How do you grip a protein surface where greasy side chains lie among acids and exposed backbone? A binder has to cover the nonpolar parts while giving partners to the polar groups it takes away from water. Here a nanobody faces that problem on the strands, helix residues and loops of RsmD, a 16S rRNA (guanine(966)-N(2))-methyltransferase from Chloroflexota. Nothing is measured in a lab: structures and outcomes alike are computed.

Target: MRVVGGIARGRKLAPPAIGGARPTSALVRGAIFNVLGFENVEGRRIIDLYAGVGSLGVEGISRGAHWVDFVEKDPKQCAVIRANLKSTGLAGRSRVYCMTAERALEVLEGPYNLVLMDPPYKMKDLSSVLTVIGETKMLEADGMVVVGHSKHSDLSDTYGSLLRFDSRRYGDSMVEFYQGTKIV

Starting nanobody: EVQLVESGGGLVQAGDSLRLSCTASGRTSSIYFVAWFRQAPGKEREFVSVINLRVGRTDYADSVRGRFSISADSAKNTVYLQMNSLKPEDTAVYYCAVSRYYRAVVLGDRGPKVHWGQGTQVTVSS

Numbering is sequential along each chain, with no antibody scheme. Each variant is compared with the working design, the best so far.

## Y101H, A104R and K113D

Do Y101H, A104R and K113D, all in CDR3, weaken or strengthen the predicted association? They weaken it greatly, and no reliable pose emerges. The binder's Y101 normally hydrogen-bonds to target E39 and N40, while K113 pairs with target D142. An aspartate there could turn attraction into repulsion, though no edit is tested alone.

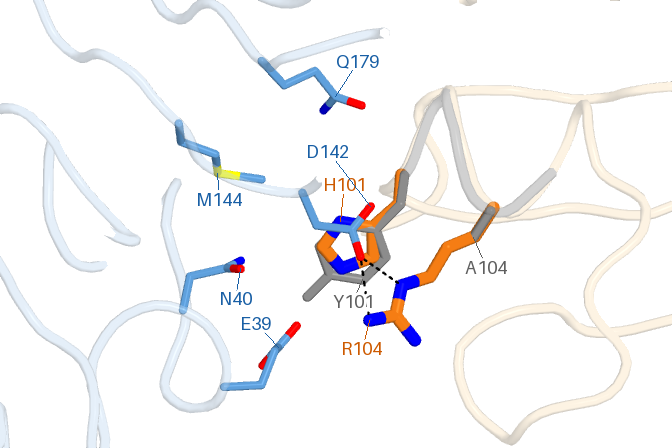
Y101H and A104R near target E39, N40 and D142, with old side chains gray, new ones orange and target residues blue. Only one of the repeated predictions is pictured each time, with dashes for its possible hydrogen bonds; some don't hold up in repeat predictions, and the text doesn't count them.

## Y101P

True or false: the Y101P variant and the working design are predicted to bind about equally? False; it fares far worse and has no dependable pose. Proline cannot replace tyrosine's hydrogen bonds or its packing against target N40, D142 and M144, and may also distort CDR3.

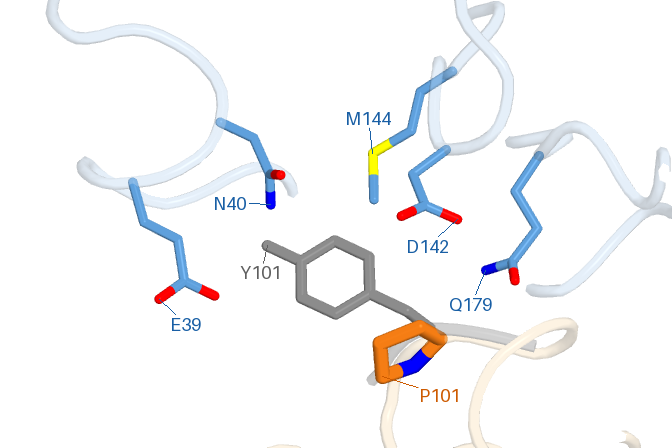
Y101P beside target E39, N40, D142 and M144.

## F33W, Y101F and L107Y

Should we expect poorer binding from F33W, Y101F and L107Y? No, predicted binding is comparable, and the working design stands. In CDR1, W33 keeps target F165, reaches L163 and hydrogen-bonds to Q179. In CDR3, F101 loses the hydrogen bonds to target E39 and N40, while Y107 rests on target I183 as leucine does. Gains and losses may cancel.

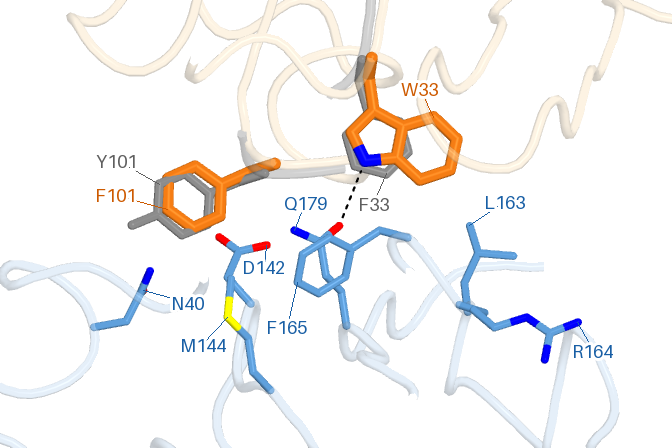
Y101F and F33W among target D142, M144, L163, F165 and Q179.

## R54F and Y101F

With R54F and Y101F, is predicted binding increased, decreased or unchanged? Sharply decreased, with no trustworthy pose. The edits remove the CDR2 arginine's salt bridge to target D166 and the binder's Y101 hydroxyl. Since the previous variant tolerates Y101F, suspicion falls on R54F, although the companion edits there could have hidden a cost.

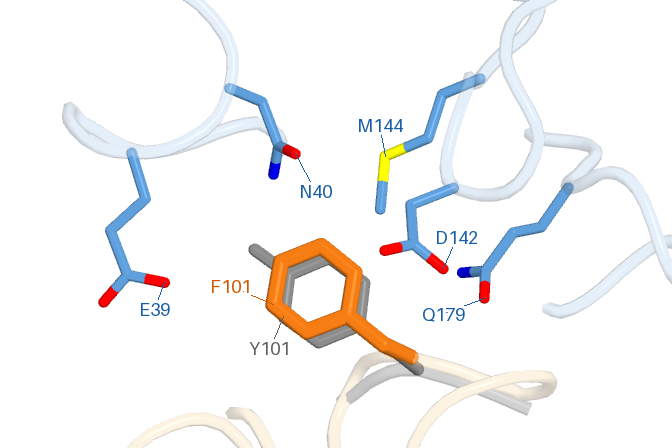
Y101F near target E39, N40, D142 and M144.

## R103K

Does R103K improve the predicted affinity? No, it drops. This CDR3 lysine keeps the hydrogen bond to the backbone of target K182 but trades packing on A141 for I183, and binder Y101 loses touch with target D142. Charge is conserved, so arginine's longer reach and flat tip probably matter.

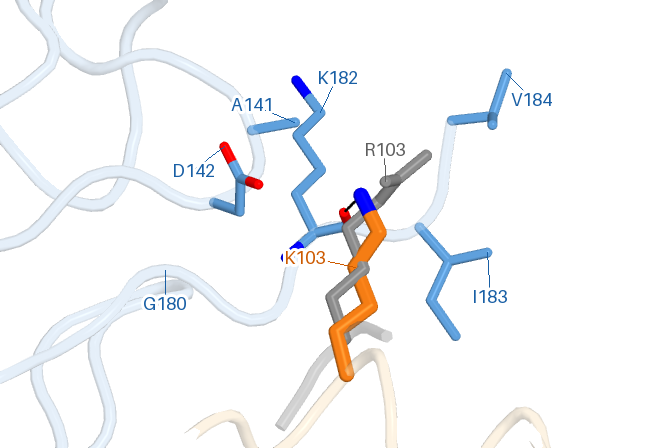
R103K beside target A141, K182 and I183.

## N52I

What is your best estimate: does N52I strengthen, weaken or preserve binding? It strengthens it, by this prediction, and joins the working design. The CDR2 asparagine only grazes target R164 and F165, whereas isoleucine settles against L163 and F165. Covering that nonpolar pair seems to outweigh two losses: binder Y32's hydrogen bond to target D166, and binder R100's packing on target M144.

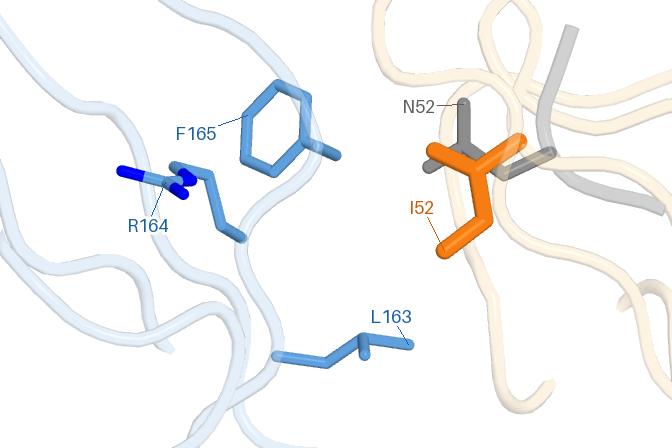
N52I facing target L163, R164 and F165.

## I52L, Y102F and R103W

Do I52L, Y102F and R103W tighten or loosen the modelled association? They loosen it greatly. Binder L52 holds target L163 but loses F165. W103 lies against target D142, giving up arginine's hydrogen bonds to the K182 and I183 backbone. Binder F102 keeps the tyrosine's contacts, making the other two edits the likelier causes.

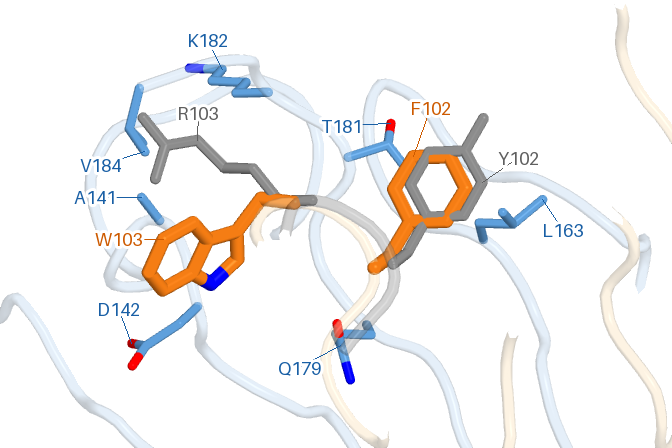
R103W and Y102F with target D142, L163, T181 and K182.

## Y32E, Y101F and V106M

Y32E, Y101F and V106M leave predicted binding about the same: true or false? False; it is far worse. In CDR1, E32 puts a negative charge beside target D166, where tyrosine offers a neutral ring. Binder F101 loses its hold on target N40, while M106, like valine, merely brushes target I183. Repulsion between the acids plausibly contributes.

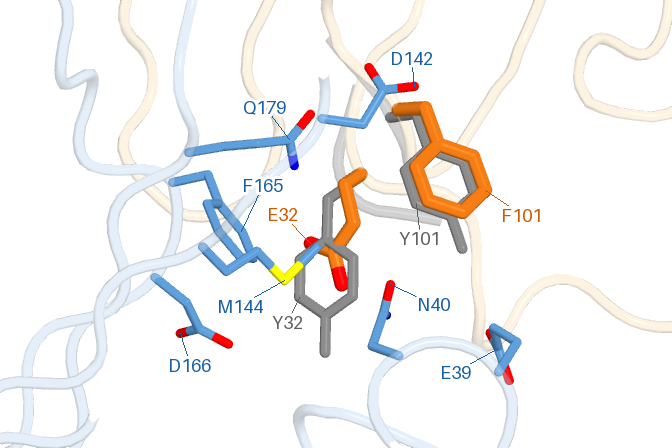
Y101F and Y32E near target N40, D142, F165 and D166.

## I31L and K113R

A colleague expects I31L with K113R to weaken binding; do you agree? Predicted binding is comparable, and neither edit is kept. Binder position 31 has no lasting contact either way. R113 retains the salt bridge to target D142 and adds one to E39, but nears the target's positive R44. Meanwhile binder R100 loses its own bridge to E39, so the exchange may be even.

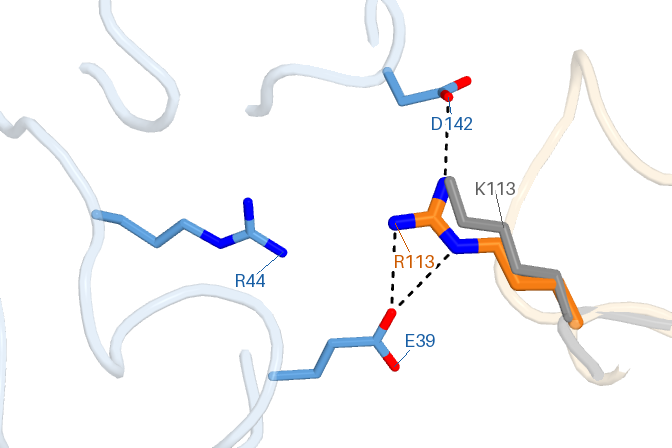
K113R among target E39, R44 and D142.

## Y32A and Y101H

Do Y32A and Y101H leave computed binding higher, lower or unchanged? Lower. Alanine gives up most of the packing on target F165 and D166. Histidine hydrogen-bonds to target E39 but loses N40 and D142. Both edits shrink a tyrosine, so reduced surface coverage is a reasonable explanation.

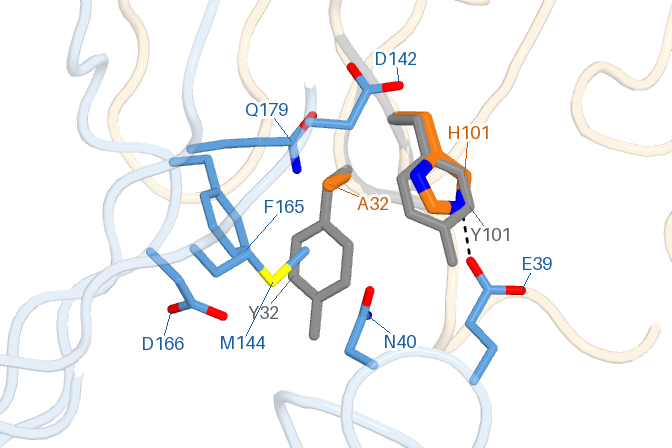
Y101H and Y32A with target E39, N40, F165 and D166.

## K113R

Can you tell whether K113R alone improves affinity? Predicted affinity is steady, so lysine stays. Either side chain forms a salt bridge with target D142. Binder Y101 gains contact with target E39, but arginine's closeness to target R44 may offset that.

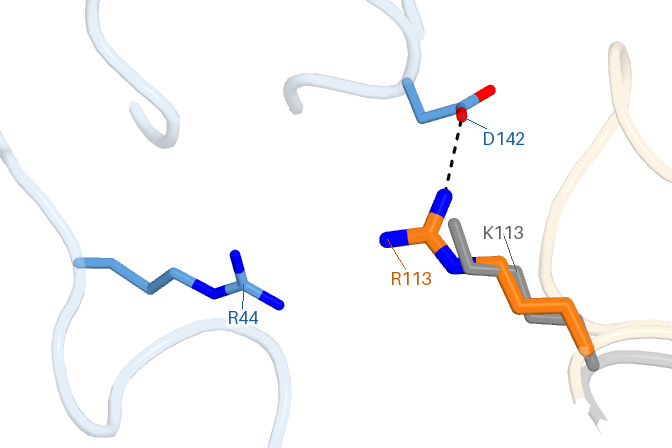
K113R near target R44 and D142.

## I52V and R57T

Would you estimate that I52V with R57T strengthens, weakens or preserves binding? The prediction is stronger binding, and both CDR2 edits carry forward. V52 still covers target L163 and F165. T57 only skims target D157 and L163, giving up arginine's packing on the latter, while binder V55 gains contact with target R164. Smaller side chains may let the loop settle better, but neither edit can claim the credit alone.

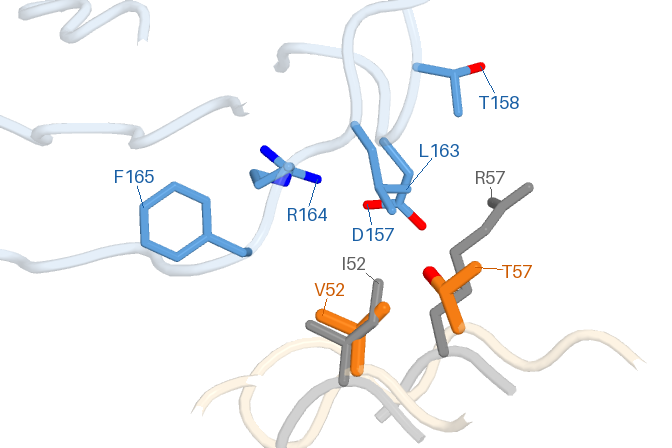
I52V and R57T beside target D157, L163, R164 and F165.

## Y32W

Does Y32W weaken or strengthen the predicted association? It does neither, and tyrosine stays. Tryptophan keeps target F165 and exchanges D166 for M144, while binder Y101 loses its packing on M144 and its hydrogen bond to target N40. The larger ring appears simply to redistribute contacts.

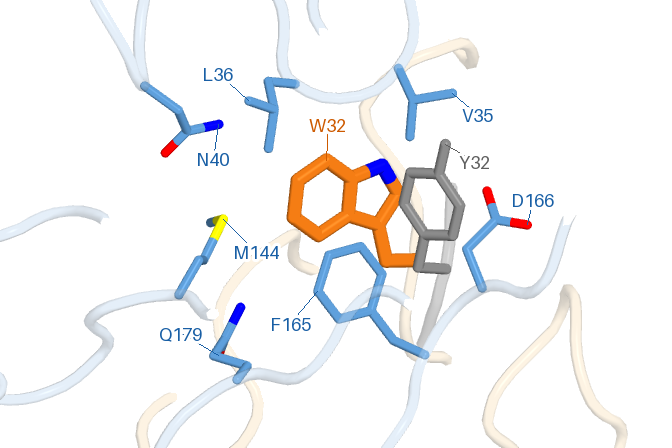
Y32W among target N40, M144, F165 and D166.

## V34A, V55I and R100Y

Is it true that a variant with V34A, V55I and R100Y binds about as well as the working design? No, it is predicted to bind better, and all three edits are kept. In CDR3, Y100 preserves arginine's hydrogen bonds to the backbone of target V35 and L36, and swaps the E39 salt bridge for packing on M144 and F165. Tyrosine seems suited to this mixed surface, with a ring for the nonpolar wall and a hydroxyl for the backbone.

The credit may be shared, however. Binder I55 extends valine's contacts with target R164 and F165 to D166, and binder Y32 regains its hydrogen bond to that acid. Binder position 34 makes no stable contact before or after.

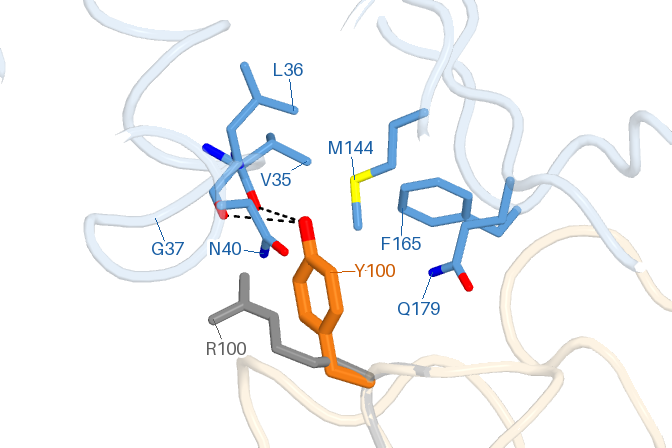
R100Y with target V35, L36, M144 and F165.

## F33A, Y100F and Y101R

Is a colleague justified in expecting poorer binding from F33A, Y100F and Y101R? Yes, predicted binding is far poorer. Binder A33 loses target F165 and Q179. F100 keeps its packing but has no hydroxyl for the backbone of target V35 and L36. R101 gains a salt bridge to target D142, yet sacrifices ring packing and approaches target R44. Any of these losses could contribute.

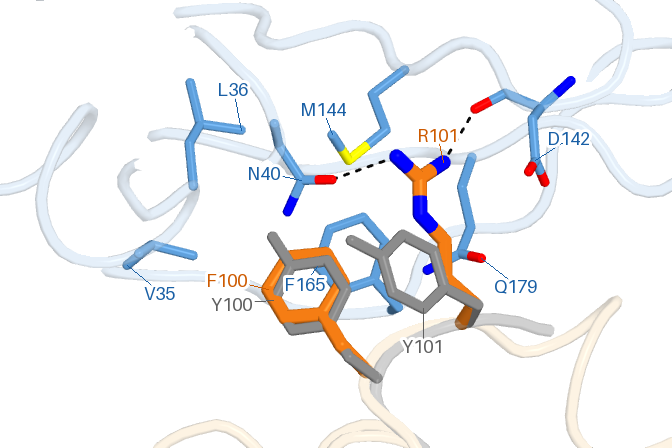
Y100F and Y101R near target V35, L36, N40 and D142.

## Y102Q

How would you classify predicted binding after Y102Q: increased, decreased or unchanged? Greatly decreased. The CDR3 tyrosine lies against target L163 and T181, and its backbone hydrogen-bonds to Q179. Glutamine only grazes target F165 and Q179, and the nanobody shifts, separating its Y32 from target D166 and its F33 from F165. Since phenylalanine keeps the local contacts in an earlier variant, the ring probably helps anchor the pose.

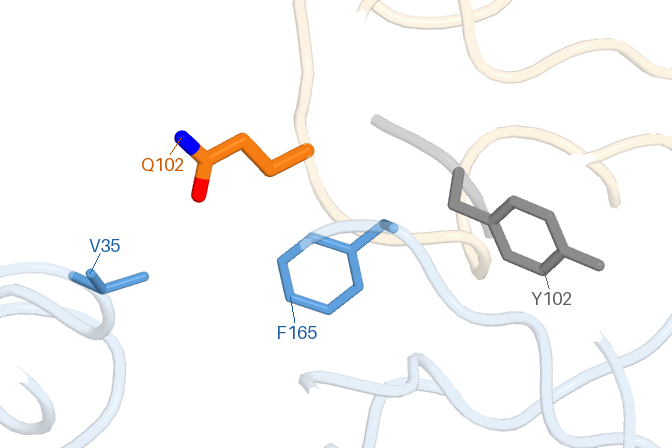
Y102Q near target V35 and F165, with the old binder laid onto the new pose.

## Y32K

Could you say whether Y32K raises the predicted affinity? It holds steady, and the edit is not kept. Lysine still touches target F165 and replaces tyrosine's hydrogen bond to D166 with a salt bridge, perhaps offset by nearby target R168. This tolerance fits the idea that glutamate's negative charge is a liability here.

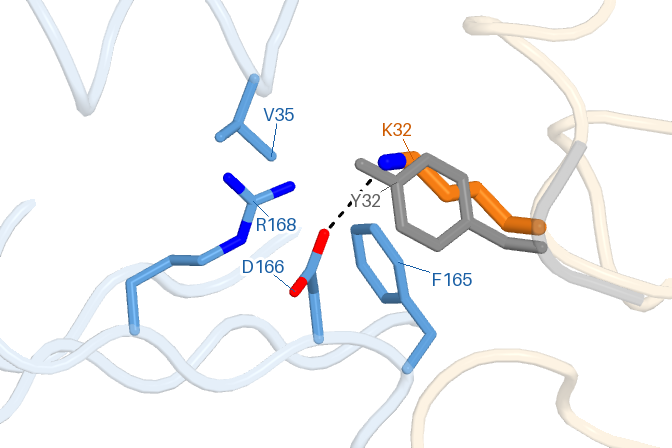
Y32K beside target F165, D166 and R168.

## What this target wants

The best design carries V34A, N52V, V55I, R57T and R100Y. It has a confidently modelled interface and is predicted to bind far better than the start.

Final nanobody: EVQLVESGGGLVQAGDSLRLSCTASGRTSSIYFAAWFRQAPGKEREFVSVIVLRIGTTDYADSVRGRFSISADSAKNTVYLQMNSLKPEDTAVYYCAVSYYYRAVVLGDRGPKVHWGQGTQVTVSS

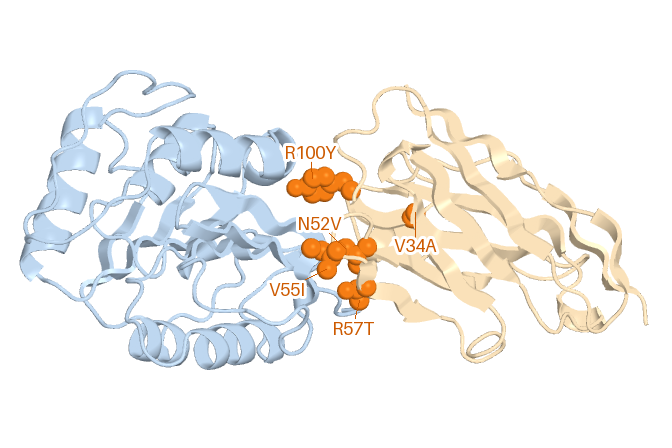
The final complex, with the target pale blue, the binder pale orange and side chains that differ from the start as orange spheres.

The predictions favor nonpolar cover for target M144, L163 and F165. The binder supplies it with an aromatic ring at 33, valine or isoleucine at 52, and tyrosines at 100, 101 and 102. The hydroxyls of the first two tyrosines also serve the target's V35 and L36 backbone and its N40. Isoleucine at binder position 55 and threonine at 57 belong to improved variants, though neither is tested alone.

Around that core, the predictions favor keeping positive binder residues near the target's acids: arginine at 54 by D166, lysine or arginine at 113 by D142, and arginine at 103, which also reaches the K182 backbone. Binder position 32 accepts tyrosine, tryptophan or lysine, all able to lie against target F165.

The clearest things to avoid are proline at 101, glutamine at 102 and lysine at 103. Combined edits also caution against placing acids beside target D142 or D166, cutting interface rings down to alanine, and removing groups that hydrogen-bond to the target's backbone.